Client: The target is thioredoxin from Idiomarinaceae: MSDNIIVACPSCHKKNRVATDKPRSEAKCGTCKAPLFTGKAFAVNADEFRLHRDSDLPLVVDFWASWCGPCKQFAPIFEQVAQQYAEKARFVKVSTETEPHLAQHFMIRSIPTLMVVKNGQEVARQAGAMGPAQLVQWLNQHL

The starting antibody Fv, numbered sequentially along each chain, is: VH: QVQLQQSGTELKKPGASVKISCKATGYTITEYLMEWIKQRPGHGLEWIGEIAARSGKTNYNENFKGKATFTANTSSNTVYMQLSSLTSEDSAVYYCARNSLKIGFEYWGQGTLVTVSA VL: DIVMTQSQKFMSTSVGDRVSVTCKASQNIQNKLAWYQEKPGQSPKTLIYSATSRASGVPDRFTGSASGTDFTLTITNVQSEDLAEYFCQQGKSVPVTFGGGTKLEIK

Predicted starting complex, target first:
């Protein structure tokens, strides 16, 4: 009964129920047939953000902008680390240019800023870019 | 264009409170954080805190927790700061400023002088 | 908290001169550093953001530079209207902090 989790599809964002004893590598979206656990970071708008926030997986958020040099340098690190957490968390990118109200809602004052959301609630944030080892260490403290 | 208009000079007695308004024109206050800054002669600039008007969320400088309270009225496009239990140490010019992720405190209000005297 | 230090509280210079205002951060702020000019009777005005970028309308005689945690605002060909107090500010994280300010006098 409580032997499943609710996850949003990283491709179409529809909610999916996944049995906790099912291999995550085999789980596919019931709607679009895409894999549910890819290890890839993906962009979200505000509505898609809510779908992933409200799911049972922790959410790791990278707030960024196209004019932000440090954000662009951090992006490949965020992608690299996302692969290590493919079954443990969603890694999402939020553009502060296209989603200014979402950035304001979370009081983002500088970028890049990383944020961890668990059970629909922010549990940690870190201003500034991190190296890969730093990011992994930080995530292990908060996931 | 973008303008922040603050309420006028306040003369207050110790123990009173004051509420300073900051009305924005040229943009919607739910789009950017609003900052509050204190300036006393000889003491430079001191950050009081910030408000996200959409959610009502705030960050306060620890030195101003219990002193300053921020609120917003999105229908009037106005942010407010209330200062409580005024003392002579609260005599200062107070600014609102809009925070831009790229440029920082890009637009400043004209300032509001608060004078606290017996 | 990130401490921003402007060790010189007062500086005096003459029209046409070059002057440098310094600011030191207590830790790496990833160049999230702004310089503000406050002329007598006016609100602060942004001169420099991101340590080195001039804000719109700021003359090119104002230049920002950075080396690690050491930041410099350089004013060349100083003009009489440059009489002001200059503040650095870090915007990387809360609490936002300012330097103590440097008052520039023009002889």
């Amino acid at each position: 009964m409580s032997d499943n989790i609710i996850v949003a599809c990283p491709s179409c964002h529809k909610k999916n129920r996944v049995a906790t004893d099912k291999p995550r590598s085999e789980a596919k979206c019931g709607t679009c047939k895409a894999p549910l656990f890819t290890g890839k970071a993906f962009a979200v708008n505000a509505d898609e953000f809510r779908l992933h926030r409200d799911s049972d997986l922790p959410l790791v958020v990278d707030f960024w902008a196209s004019w932000c040099g440090p954000c662009k340098q951090f992006a490949p690190i965020f992608e690299q680390v996302a692969q290590q957490y493919a079954e443990k968390a969603r890694f999402v990118k939020v553009s502060t240019e296209t989603e200014p109200h979402l950035a304001q809602h979370f009081m983002i004052r500088s970028i890049p800023t990383l944020m961890v959301v668990k059970n629909g609630q922010e549990v940690a944030r870190q201003a500034g870019a991190m190296g890969p080892a730093q990011l992994v260490q930080w995530l292990n403290q908060h996931l | 264009q973008v303008q922040l208009q603050q309420s006028g000079t306040e003369l207050k007695k110790p123990g009173a409170s004051v509420k300073i308004s900051c009305k924005a024109t040229g943009y919607t206050i739910t789009e950017y954080l609003m900052e509050w800054i204190k300036q006393r002669p000889g003491h430079g600039l001191e950050w009081i805190g910030e408000i996200a008007a959409r959610s009502g969320k705030t960050n306060y400088n620890e030195n101003f927790k219990g002193k300053a309270t921020f609120t917003a009225n999105t229908s009037s496009n106005t942010v407010y700061m209330q200062l409580s239990s005024l003392t002579s140490e609260d005599s200062a010019v107070y600014y609102c400023a809009r925070n831009s992720l790229k440029i920082g405190f890009e637009y400043w209000g004209q300032g509001t002088l608060v004078t606290v005297s017996a | 908290d990130i401490v921003m230090t402007q060790s010189q509280k007062f500086m005096s210079t003459s029209v046409g001169d070059r002057v440098s205002v310094t600011c030191k951060a207590s830790q790496n702020i990833q160049n999230k550093l702004a310089w503000y000019q406050e002329k007598p009777g006016q609100s602060p005005k942004t001169l420099i953001y991101s340590a080195t970028s001039r804000a719109s309308g700021v003359p090119d005689r104002f230049t920002g530079s950075a080396s690690g945690t050491d930041f410099t605002l350089t004013i060349t060909n100083v003009q009489s209207e440059d009489l002001a107090e200059y503040f650095c500010q870090q915007g990387k994280s809360v609490p936002v902090t300012f330097g103590g300010g440097t008052k520039l006098e023009i002889k």

Consultant: All the structures and binding effects here are computed predictions, not measurements.

Client: VH Ala52 rests against the target's Gln104 and Met107. Before I put A52G on the order sheet, does it hurt predicted binding?

Consultant: No, it's essentially neutral. Glycine hardly reaches either residue, and VH Asn59 also leaves Met107, so these contacts seem dispensable. We keep the starting design.

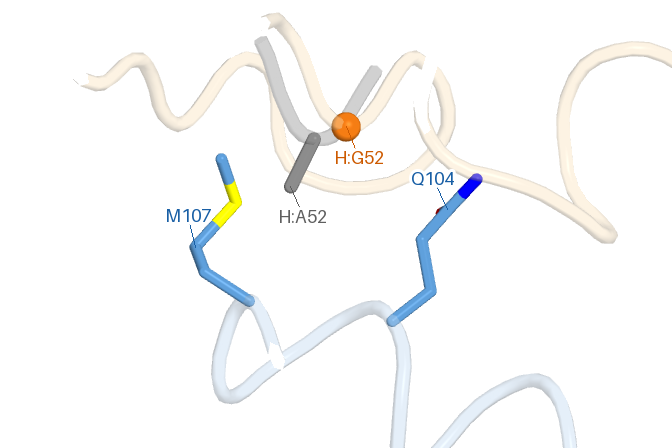
VH A52G near the target's Gln104 and Met107, with the old side chain gray, the new one orange and target residues blue. Throughout, dashed lines are the polar contacts of just the one model drawn; the text goes by what most predictions agree on, which may be fewer bonds.

Client: VL Lys92 lies against the target's Ala127, and its backbone hydrogen-bonds to Ser110. After K92L, is the binder expected to attach better?

Consultant: Yes, it attaches better in the model. Leucine keeps both interactions, and a nonpolar side chain probably suits alanine's methyl group better than a charged one. This becomes the current lead.

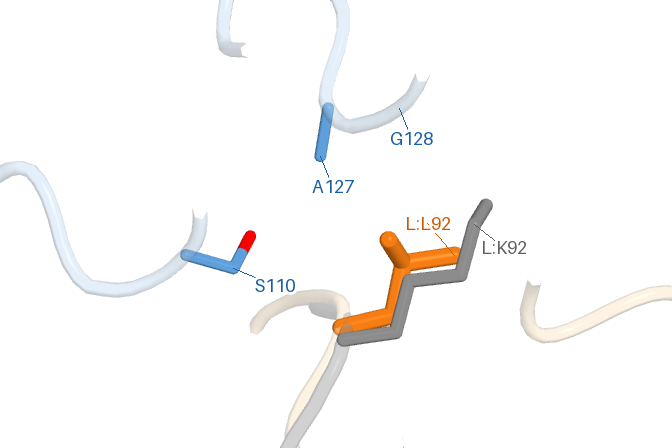
VL K92L with the target's Ser110, Ala127 and Gly128.

Client: Next come VH E35G with VL L92Y and S93M. Glu35 forms a salt bridge with the target's Arg109, Leu92 contacts Ser110 and Ala127, and Ser93 grazes Arg109 and Ala127. Stronger or weaker?

Consultant: Weaker, by prediction. Tyr92 keeps leucine's contacts and adds a hydrogen bond to Ala127's backbone, but Gly35 and Met93 find no steady partner. Arg109 loses the salt bridge, its contact with VH Leu33 and its hydrogen bond to VL Gly91's backbone. That is a likely cause, though no swap is isolated.

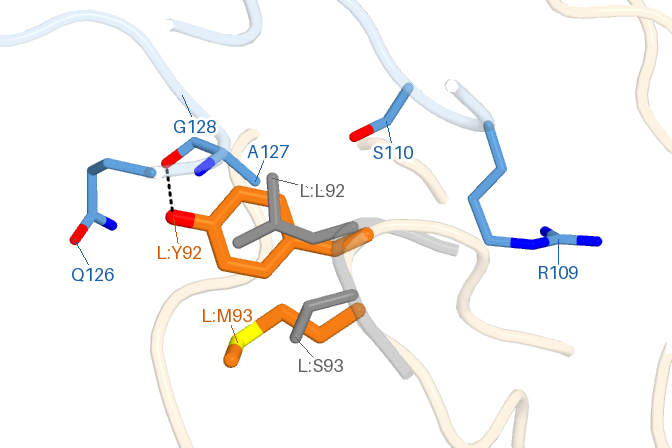
VL L92Y and S93M with the target's Arg109, Ser110 and Ala127.

Client: Take VH N99E and K102W with VL L92F. Asn99 skims the target's Arg109, Lys102 leans on Trp67, and Leu92 meets Ser110 and Ala127. Does binding suffer?

Consultant: Yes, predicted binding falls sharply. No reliable bound arrangement emerges, so there are no contacts to explain why.

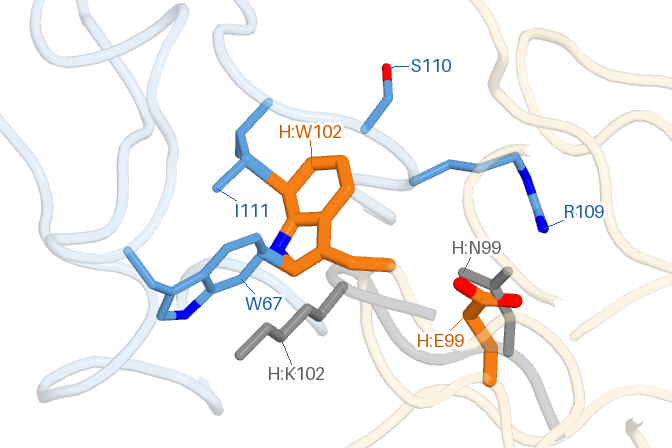
VH K102W and N99E with the target's Trp67, Arg109, Ser110 and Ile111.

Client: What about VH E31D and K102G with VL K32L? Glu31 brushes the target's His101 and Gln104, Lys102 touches Trp67, and Lys32 hydrogen-bonds to Ile111's backbone. Does it attach better?

Consultant: No, it is predicted to attach far less well. Asp31 reaches Pro100, Leu32 meets Ala127, and VH Asn99 and Ile103 gain contacts. However, leucine's side chain cannot hydrogen-bond to Ile111, Gly102 and VH Leu101 make little contact with Trp67, and VH Glu35 loses its salt bridge. Together, those losses probably outweigh the gains.

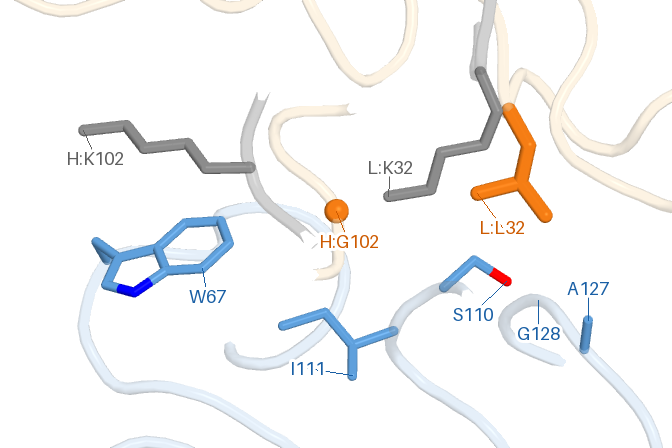
VL K32L and VH K102G with the target's Trp67, Ile111 and Ala127.

Client: VH Leu33 sits against the target's Met107 and Arg109. Pick the word for L33Y: stronger or weaker?

Consultant: Weaker, as modelled. Tyrosine adds contact with Gln104 and Ile108, including a hydrogen bond to Ile108's backbone. But the backbones of VH Thr30 and Tyr32 lose their hydrogen bonds to Gln104, while Glu31 gains one. The larger ring may disturb how this loop sits.

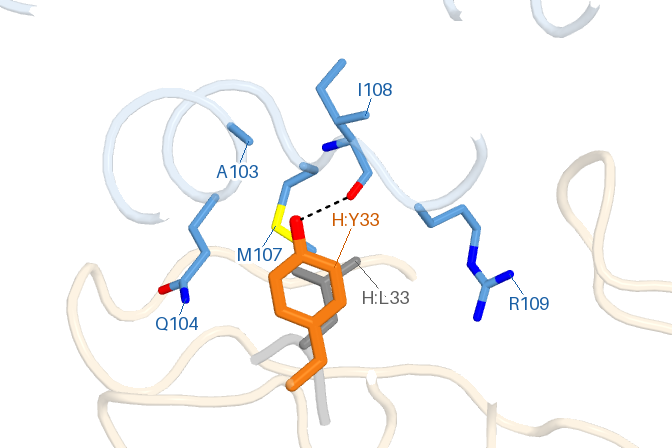
VH L33Y with the target's Gln104, Met107, Ile108 and Arg109.

Client: Now VH Y32L, E35D and K57E. Tyr32's backbone bonds to the target's Gln104, Glu35 pairs with Arg109, and Lys57 hydrogen-bonds to His105 while touching Met107. Would these hurt?

Consultant: Yes, computed binding suffers. Asp35 keeps the salt bridge, but Leu32 only grazes Gln104, and Glu57 retains just Met107. Unlike lysine, glutamate cannot donate a hydrogen bond to His105's backbone carbonyl, which may contribute.

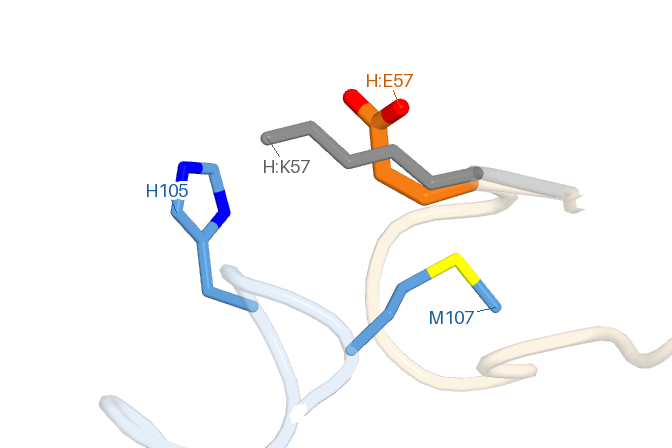
VH K57E with the target's His105 and Met107.

Client: Consider VH Y32V, R54I and F105L. Tyr32 bonds to the target's Gln104, Arg54 lies against His101 and hydrogen-bonds to it, and Phe105 skims Arg109. Does this attach better?

Consultant: No, about as before in the prediction. Val32 and VH Thr30 lose their backbone bonds to Gln104, and Leu105 has no lasting contact. Ile54 lies against His101 and Gln104, so nonpolar contact may offset the lost hydrogen bonds. The current lead stays.

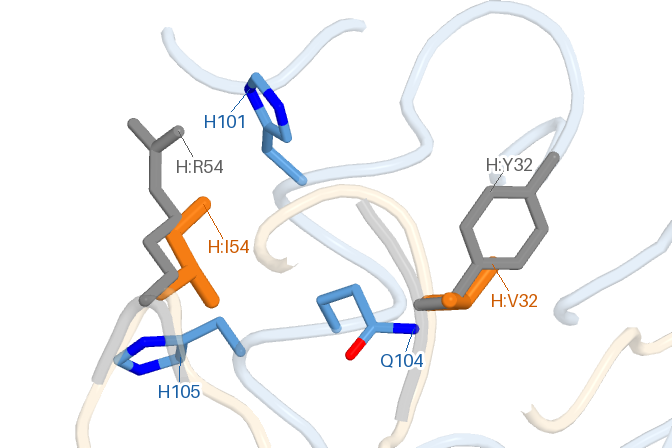
VH R54I and Y32V with the target's His101, Gln104 and His105.

Client: And VH E35D alone, shortening the acid that pairs with the target's Arg109: stronger or weaker?

Consultant: Neither; predicted binding is about equal. Aspartate still forms the salt bridge, suggesting that charge matters more than length here. That shifts suspicion in the earlier combination toward K57E or Y32L. We keep glutamate.

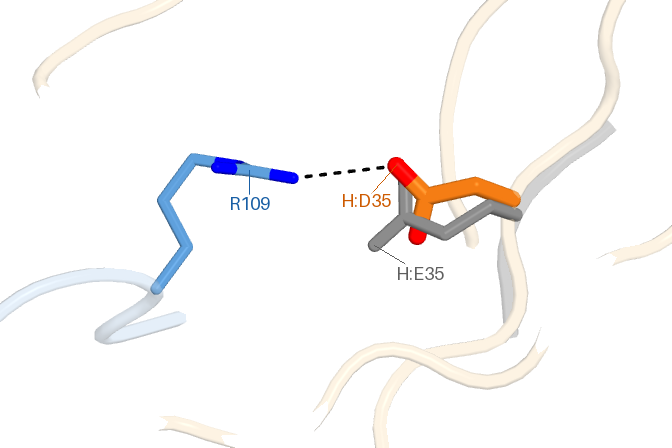
VH E35D with the target's Arg109.

Client: Back to VH Leu33, against the target's Met107 and Arg109. Before I order L33V, does it hurt?

Consultant: Yes, binding is expected to suffer. Valine keeps Met107 but falls short of Arg109, which also loses its bond to VL Gly91. With tyrosine worse too, leucine's intermediate size seems to fit this spot.

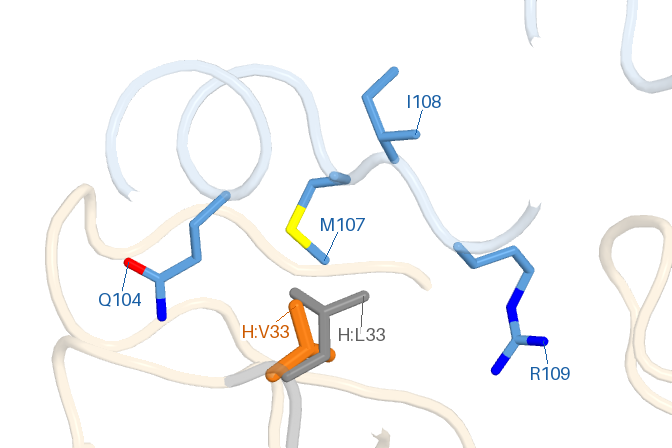
VH L33V with the target's Gln104, Met107, Ile108 and Arg109.

Client: VH Phe105 only brushes the target's Arg109. With F105L alone, does the binder attach better?

Consultant: No, the model has it about as before. Leucine makes no steady target contact, so the ring's glancing touch apparently adds little. Phenylalanine stays.

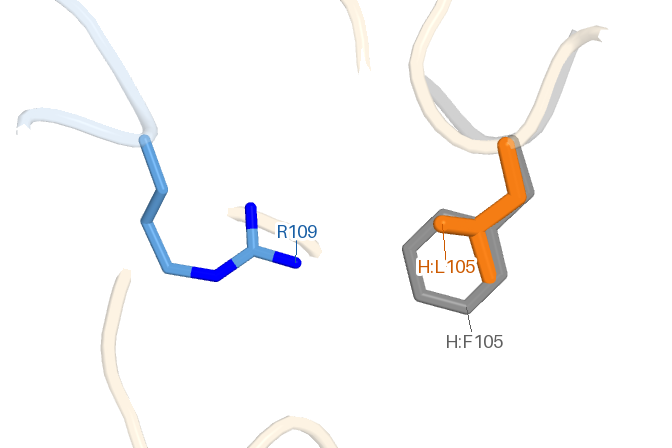
VH F105L with the target's Arg109.

Client: VH Thr58 is just within reach of the target's Met107. Is T58G stronger or weaker?

Consultant: Neither; they come out about equal in the prediction. Glycine remains at the fringe. VH Glu50 leaves Met107, and VH Lys57 loses its packing and backbone hydrogen bond with His105, so those contacts may not be essential. We retain threonine.

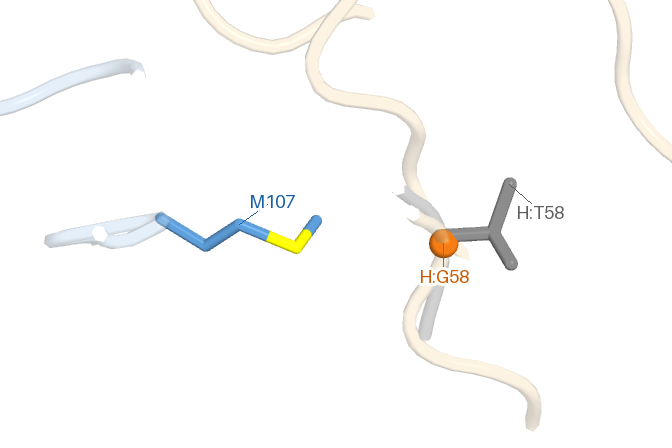
VH T58G with the target's Met107.

Client: Next are VH K57N and L101F with VL S93W. Lys57 contacts the target's His105 and Met107, Leu101 nestles among Trp67, Thr96 and Ile108 through Ile111, and Ser93 grazes Arg109 and Ala127. Do these hurt?

Consultant: Yes, predicted binding suffers badly, and the complex cannot be modelled with confidence. Phenylalanine might crowd the snug site around VH position 101, but without contacts or separate swaps, that is a guess.

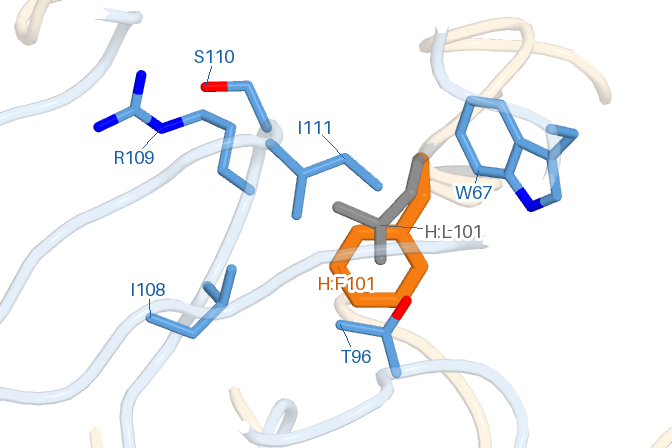
VH L101F with the target's Trp67, Thr96 and Ile108 through Ile111.

Client: Try VH E31L and A52G with VL S93N. Glu31 brushes the target's His101 and Gln104, Ala52 touches Gln104 and Met107, and Ser93 skims Arg109 and Ala127. Does it attach better?

Consultant: Yes, it is predicted to attach better, and it becomes the current lead. Leu31 settles against Pro100 and His101, Asn93 meets Ala127, and VH Thr30 gains a hydrogen bond to His101. Gly52 again makes little contact. Since A52G alone was neutral earlier, the gain probably comes from the other swaps, perhaps with leucine suiting the proline and histidine rings.

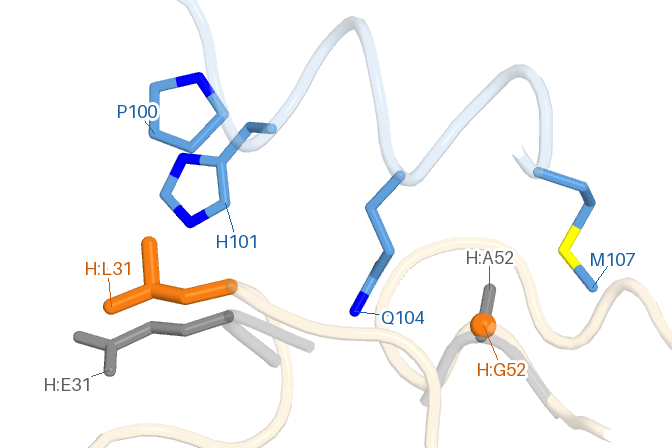
VH E31L and A52G with the target's Pro100, His101, Gln104 and Met107.

Client: From there, take VH L31N, G52A and F105G. Leu31 covers the target's Pro100 and His101, Gly52 hardly touches Gln104 and Met107, and Phe105 brushes Arg109. Stronger or weaker?

Consultant: Weaker, by prediction. Ala52 regains its contacts and VH Asn99 bonds to Arg109, but Asn31 leaves Pro100 and Gly105 has no steady partner. The hydrogen bonds from VH Thr30 to His101 and VL Gly91 to Arg109 also disappear. Losing leucine's packing may matter, as may removing a ring that typically supports VH–VL pairing.

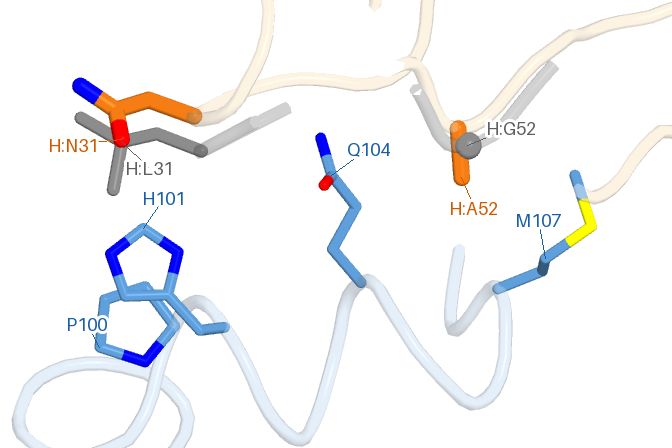
VH L31N and G52A with the target's Pro100, His101, Gln104 and Met107.

Client: Which design is best overall?

Consultant: The one carrying VH E31L and A52G with VL K92L and S93N. Its interface is confidently modelled, and its predicted binding is far better than the starting design's.

Its sequence is: VH: QVQLQQSGTELKKPGASVKISCKATGYTITLYLMEWIKQRPGHGLEWIGEIGARSGKTNYNENFKGKATFTANTSSNTVYMQLSSLTSEDSAVYYCARNSLKIGFEYWGQGTLVTVSA VL: DIVMTQSQKFMSTSVGDRVSVTCKASQNIQNKLAWYQEKPGQSPKTLIYSATSRASGVPDRFTGSASGTDFTLTITNVQSEDLAEYFCQQGLNVPVTFGGGTKLEIK

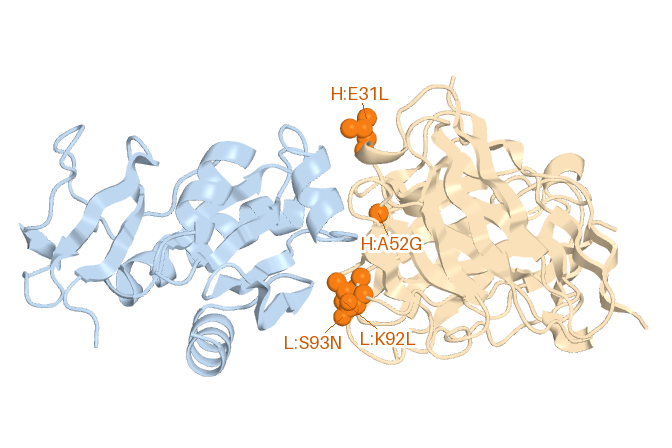
The whole final complex, with the target pale blue, the binder pale orange and side chains that differ from the start as orange spheres.

Client: So what does this target want from a binder?

Consultant: The predictions favor surrounding the target's Arg109 with acids at VH 35 and 50, leucine at VH 33 and a hydrogen bond from VL Gly91's backbone. Glutamate or aspartate serves at VH 35.

They favor leucine at VL 92 beside Ala127 and, less certainly, leucine at VH 31 against Pro100 and His101, with asparagine at VL 93. The best design also keeps VH Leu101 and Lys102 by Trp67, VH Lys57 by His105, VL Lys32 bonded to Ile111, and backbone bonds from the first VH binding loop to Gln104, though their individual worth is unresolved.

Glycine is tolerated at VH 52 or 58, as is leucine at VH 105. The predictions argue against tyrosine or valine at VH 33, combinations that strip Arg109 of its partners, and several aromatic swaps at once in the third binding loops of VH and VL.